Side-chain substitutions in a minibinder for glutathione S-transferase U14

The target is glutathione S-transferase U14 from Arabidopsis thaliana.

Target sequence: MAQNDTVKLIGCSDDPFSIRPRVALHLKSIKYEYLEEPDDDLGEKSQLLLKSNPIHKKTPVLIHGDLAICESLNIVQYLDEAWPSDPSILPSNAYDRASARFWAQYIDDKCFEAANALTGANNDEERIAATGKLTECLAILEETFQKSSKGLGFFGGETIGYLDIACAALLGPISVIEMFSADKFVREETTPGLIQWAVRFRAHEAVRPYMPTVEEVTELVKQRIEEGFKRNFKSNVSTSEYE

Starting binder sequence: MYYRIYVLKAPKEEVEKVKKIYKDKNKDLNSAEAMSADMSKETGEPMPLPFPLEEDDDNVEAIFLKPR

All structures and binding outcomes described here are computed by a model, and none has been measured.

Step 1. With Tyr2Trp/Lys41Ser/Glu45Lys, computed binding goes down. In the starting binder, Tyr2 rests against target Pro16, Gly172, Pro173 and Val217 and shares a backbone hydrogen bond with target Asp14. The backbone of binder Glu45 bonds to target Arg127, while binder Lys41 has no lasting contact. The variant cannot be placed reliably, and no single substitution can be blamed. The starting sequence remains the working design.

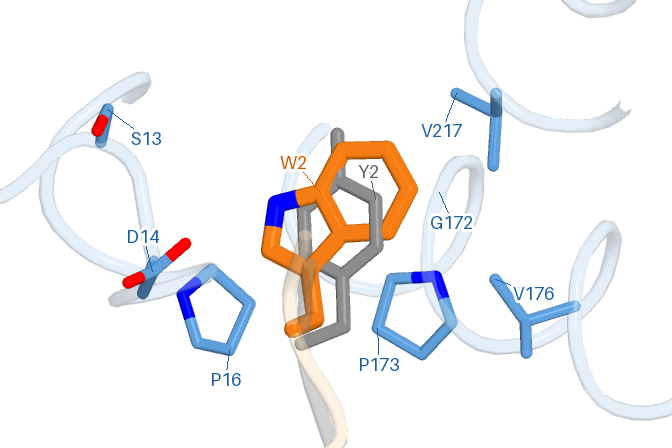
Tyr2Trp near target Asp14, Pro16 and Pro173, with the old side chain gray, the new one orange and target residues blue. Here and below, any dashes link polar atoms that lie close in one sampled model; the discussion ignores those that don't recur across predictions.

Step 2. Tyr2Val/Lys41Leu/Leu49Phe is less likely to bind, by the model, and is set aside. Its position on the target is uncertain. Of the replaced binder residues, only Tyr2 touches the target consistently, so losing its ring is a plausible but unproven cause.

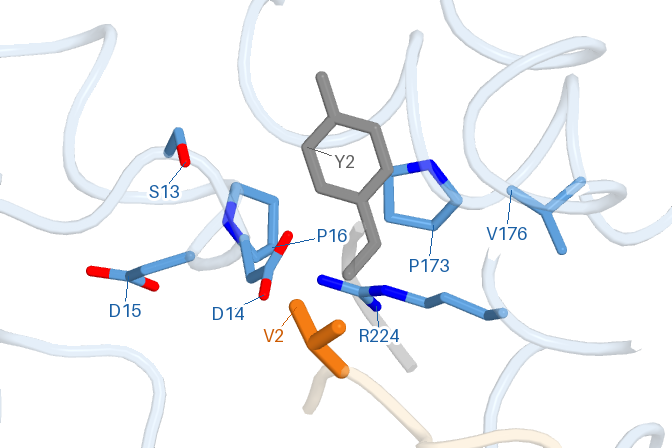
Tyr2Val with target Asp14, Pro16, Pro173 and Val176.

Step 3. Met1Glu/Tyr2Thr/Glu61Phe sends computed binding down and is dropped. Binder Met1 lies against target Leu220, Val221 and Arg224, and binder Glu61 against target Phe229. The variant has no dependable pose. Putting a charge beside leucine and valine may be costly, as may removing the tyrosine, but the effects cannot be separated.

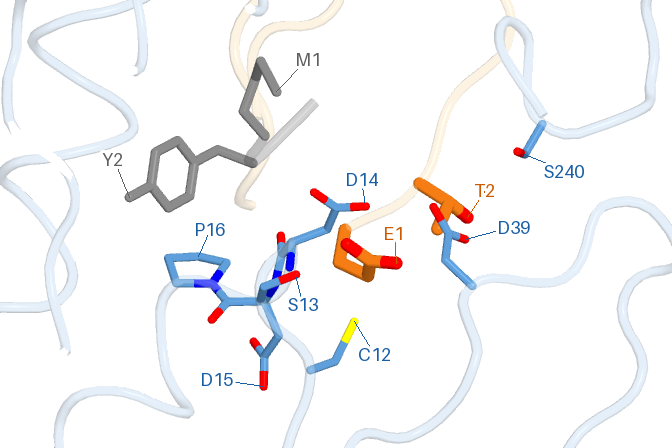
Met1Glu and Tyr2Thr laid onto the earlier pose, near target Asp14, Pro16 and Asp39.

Step 4. With Phe51Met, computed binding goes up, and the variant becomes the working design. The binder's phenylalanine leans on target Lys222 and Ile225, whereas the methionine finds no regular partner. The binder shifts, its Lys23 gaining a salt bridge to target Glu126 and its Glu45 losing the bond to target Arg127. The local contacts do not explain the gain.

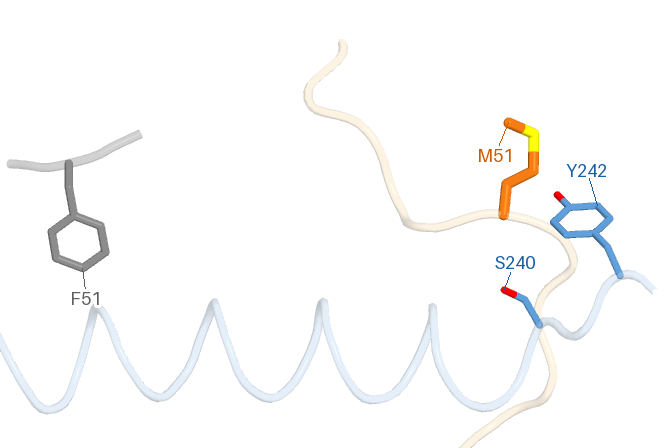
Phe51Met near target Ser240 and Tyr242, with the old binder laid onto the new pose.

Step 5. Asn30Asp/Pro46Lys/Pro52Lys is far more likely to bind, by the model, and all three substitutions are carried forward. None of the replaced residues holds a stable contact in the preceding design. Now binder Lys52 lies on target Phe180, binder Lys46 grazes target Asn122, and binder Asp30 sits near the like charge of target Asp124. As the pose moves, the salt bridge from step 4 disappears, binder Pro48 meets target Thr119 and Gly120, and binder Leu49 forms a backbone hydrogen bond with target Ala121. Removing two rigid prolines may let this segment fit more closely, though no substitution can be credited alone.

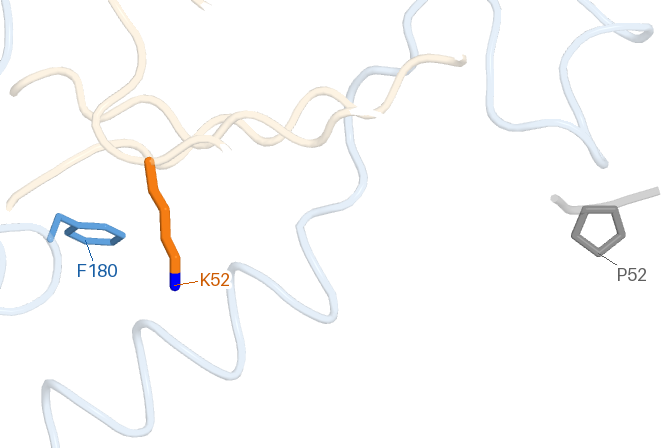
Pro52Lys beside target Phe180, with the old binder laid onto the new pose.

Step 6. Computed binding goes down sharply with Tyr2Gly, which is rejected. Glycine only brushes target Asp14 and Pro16, leaving the rest of the tyrosine's site empty. The binder moves, and its first two residues lose their backbone hydrogen bonds to target Asp14. The ring probably helps hold this terminus in place.

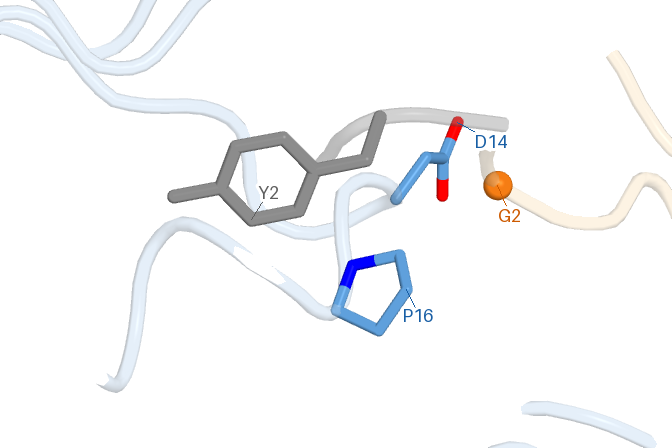
Tyr2Gly near target Asp14 and Pro16, with the old binder laid onto the new pose.

Step 7. Met39Asp makes the design less likely to bind, by the model, so methionine stays. In the binder's second helix, it makes glancing contact with target Arg231, which aspartate does not retain despite its complementary charge. The pose shifts, adding contacts elsewhere but parting binder Pro48 from target Thr119. Aspartate's low helix propensity may contribute.

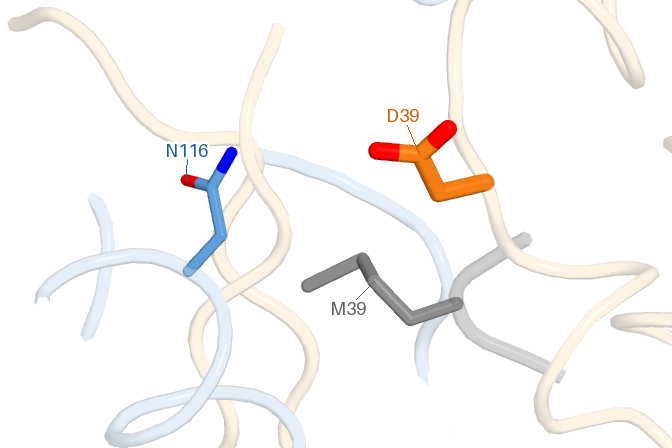
Met39Asp near target Asn116, with the old binder laid onto the new pose.

Step 8. Under Tyr2Leu, computed binding goes down, and the working design is unchanged. Leucine still covers target Pro16, Gly172 and Pro173, but loses the contact with target Val217 and the backbone bond to target Asp14. Binder Ile5 also parts from target Arg224. A shorter nonpolar side chain seems to do only part of the tyrosine's job.

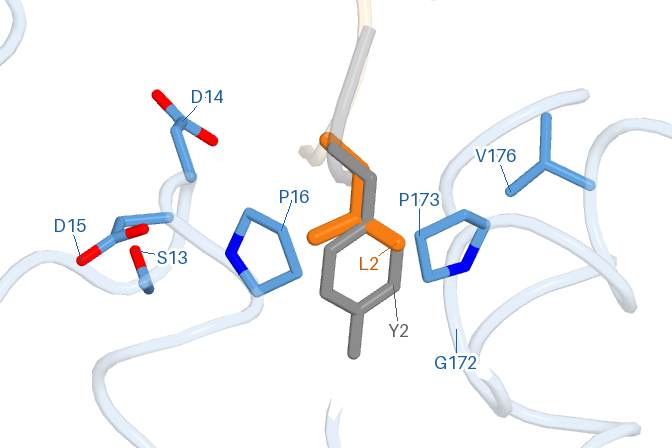
Tyr2Leu with target Asp14, Pro16, Gly172 and Pro173.

Step 9. Ile5Trp is far less likely to bind, by the model, and is discarded. The isoleucine, on the binder's first strand, fits against target Val221 and Arg224. With tryptophan, no reliable arrangement emerges, suggesting that the site cannot take so bulky a ring.

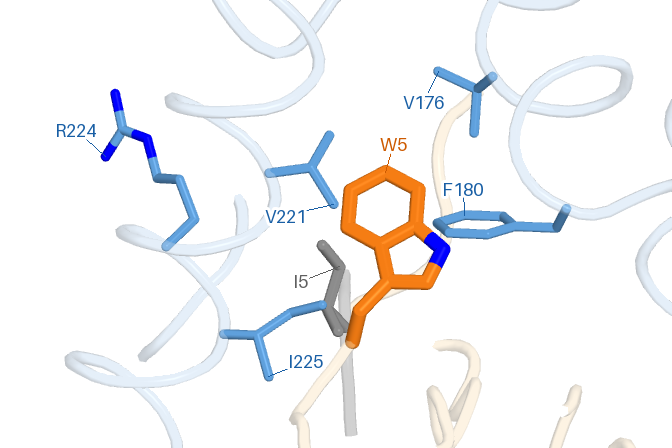
Ile5Trp among target Phe180, Val221, Arg224 and Ile225.

Step 10. Glu42Asp brings computed binding down and is not kept. Glutamate reaches from the binder's second helix to target Arg231, while aspartate, one methylene shorter, has no persistent partner. Some contacts form elsewhere, but binder Pro48 leaves target Thr119. Since the charge is unchanged, reach or helix stability is the likelier cause.

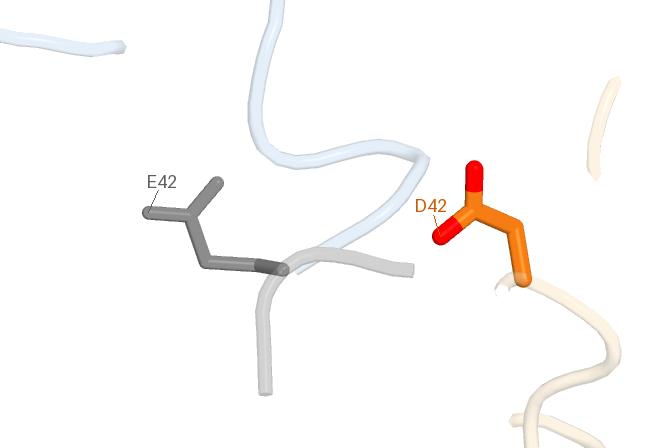
Glu42Asp, with the old binder laid onto the new pose and no target residue near enough to draw.

Step 11. By the model, Tyr2Gln is much less likely to bind, and tyrosine is retained. Glutamine touches only target Asp14, without the backbone bond, and in the altered pose binder Tyr3 loses target Ile177. A polar amide appears to be a poor substitute for a ring lying against prolines.

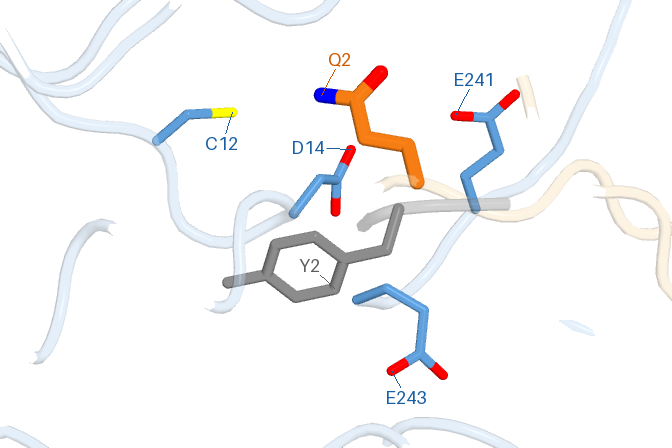
Tyr2Gln near target Cys12, Asp14, Glu241 and Glu243, with the old binder laid onto the new pose.

Step 12. With Lys9Asn, computed binding goes down steeply, so the working design stands. Lys9, on the binder's first strand, lies against target Phe229 and shares a backbone hydrogen bond with target Phe233. The variant has no trustworthy placement. Asparagine may be too short and polar to replace lysine's hydrocarbon stem against an aromatic ring.

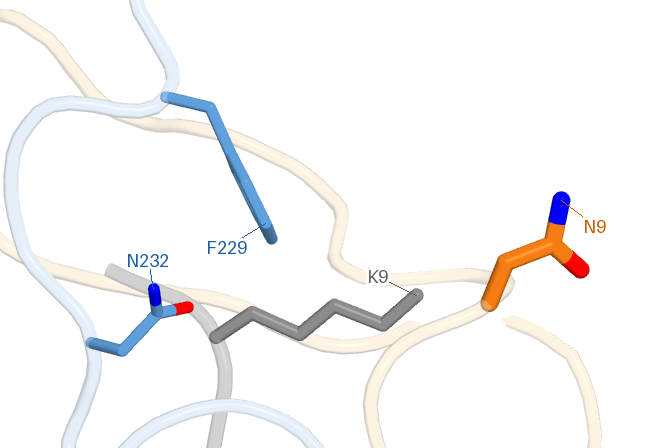
Lys9Asn laid onto the earlier pose, beside target Phe229 and Asn232.

Step 13. Tyr2Phe/Tyr3Met/Lys46Met is far less likely to bind, by the model, and goes no further. Binder Tyr3 normally covers target Thr119, Pro173, Val176 and Ile177, next to the site of binder Tyr2, while binder Lys46 only skims target Asn122. The variant's pose is unresolved. Altering both tyrosines may undo this patch, but the step does not isolate the hydroxyl at binder position 2.

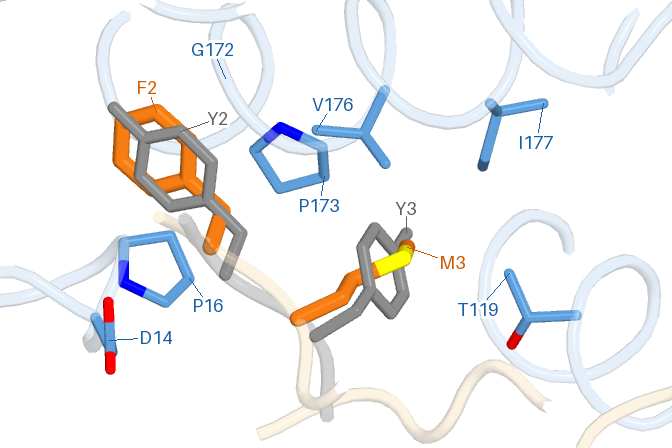
Tyr2Phe and Tyr3Met with target Pro16, Thr119, Pro173, Val176 and Ile177.

Step 14. Lys9Met drives computed binding far down and is rejected. The model no longer places the binder with confidence, so nothing can be said to replace lysine's contacts with target Phe229 and Phe233. Methionine is long and nonpolar, so length alone seems insufficient. Taken with step 12, this suggests that the positive charge matters, although no salt bridge accounts for it.

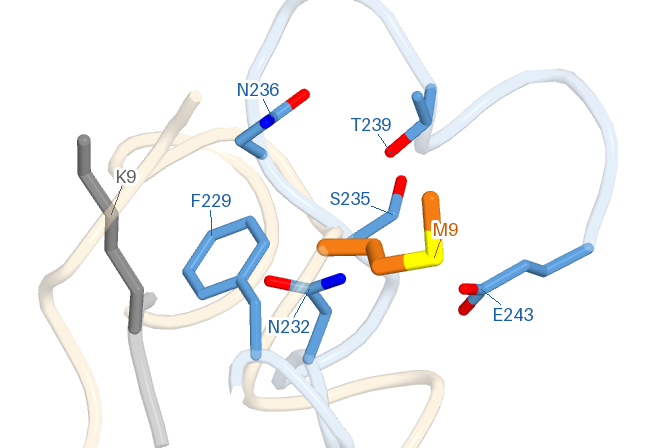
Lys9Met laid onto the earlier pose, near target Phe229, Asn232 and Glu243.

Step 15. Met51Gln leaves the binder much less likely to bind, by the model, and is not adopted. In the pose reached at step 5, binder Met51 nestles against target Leu118, Thr119 and Phe180. Glutamine holds none of these, the binder shifts, and its Pro48 and Leu49 lose their contacts with target residues 119 to 121. The two side chains are similar in size, which points to polarity as the problem.

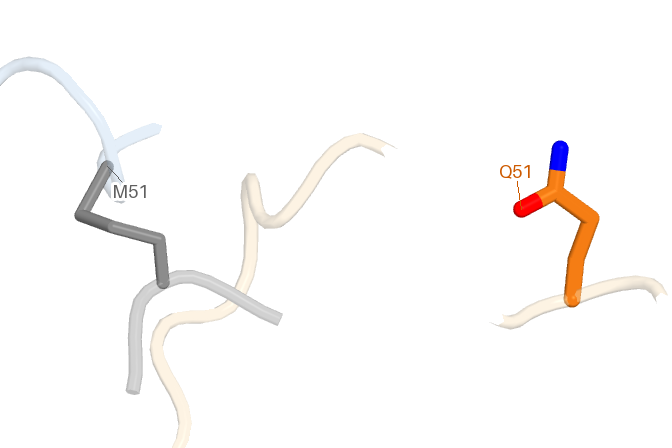
Met51Gln, with the old binder laid onto the new pose and no target residue within drawing range.

Step 16. Computed binding goes down with Tyr2Ser, and tyrosine again stays. Serine keeps only the contact with target Pro16. Binder Met1 and Leu65 pick up target Val176, while binder Arg68 approaches the like charge of target Arg224. Serine and leucine cost less than glycine and glutamine here, perhaps because both preserve the overall pose and the packing against target Pro16.

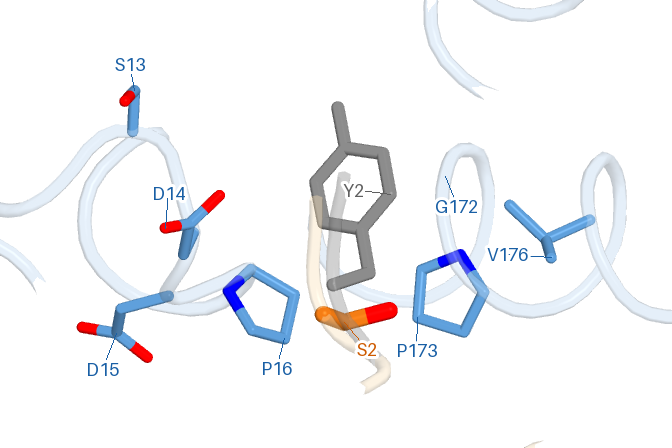
Tyr2Ser with target Asp14, Pro16, Gly172 and Pro173.

Step 17. Asp38Ile is more likely to bind, by the model, and joins the working design. On the binder's second helix, aspartate touches target Phe233, whereas isoleucine lies against target Lys234. Binder Lys9 gains a backbone hydrogen bond with target Asn232, and binder Pro11 meets target Phe233 and Ser235. A nonpolar surface here may help the target's C-terminal stretch settle along the binder.

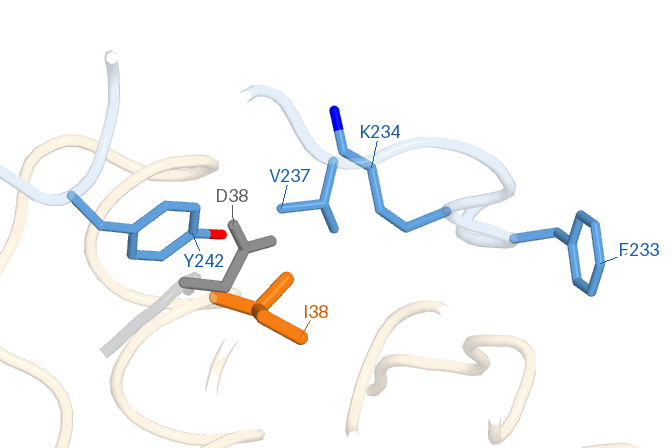
Asp38Ile with target Phe233, Lys234, Val237 and Tyr242.

The best design overall carries Asn30Asp/Asp38Ile/Pro46Lys/Phe51Met/Pro52Lys and is, by the model, far more likely to bind than the start, with a confidently predicted interface.

Final binder sequence: MYYRIYVLKAPKEEVEKVKKIYKDKNKDLDSAEAMSAIMSKETGEKMPLPMKLEEDDDNVEAIFLKPR

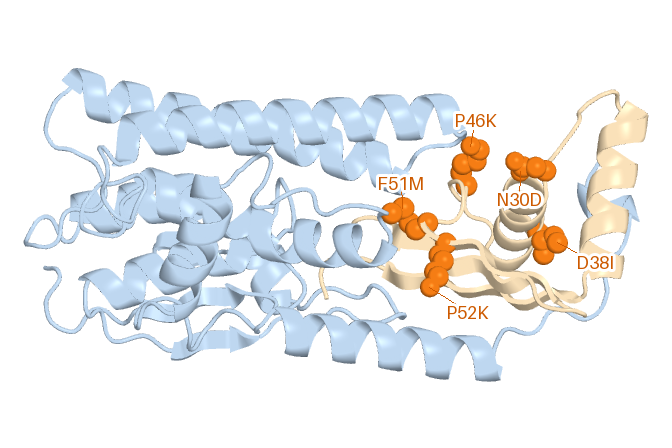
The final complex, with the target pale blue, the binder pale orange and side chains that differ from the start as orange spheres.

The predictions favor a binder whose N-terminal Met1, Tyr2, Tyr3 and Ile5 cover the largely nonpolar surface around target Pro16, Pro173, Val176 and Val221. Tyrosine outperforms every single substitution tried at binder position 2, and position 5 prefers isoleucine to bulky tryptophan. Binder position 9, beside target Phe229, favors lysine over both neutral replacements.

Around target Thr119 and Phe180, the model prefers flexible, nonpolar methionine at binder position 51, along with binder Asp30, Lys46 and Lys52 as a set. On the binder's second helix it favors isoleucine at 38, methionine at 39 and glutamate at 42, the last forming a salt bridge with target Lys234 in the final complex. For predicted binding, the binder should avoid small or nonaromatic residues at position 2, a large ring at 5, loss of the lysine at 9, aspartate at 38, 39 or 42, and a polar amide at 51.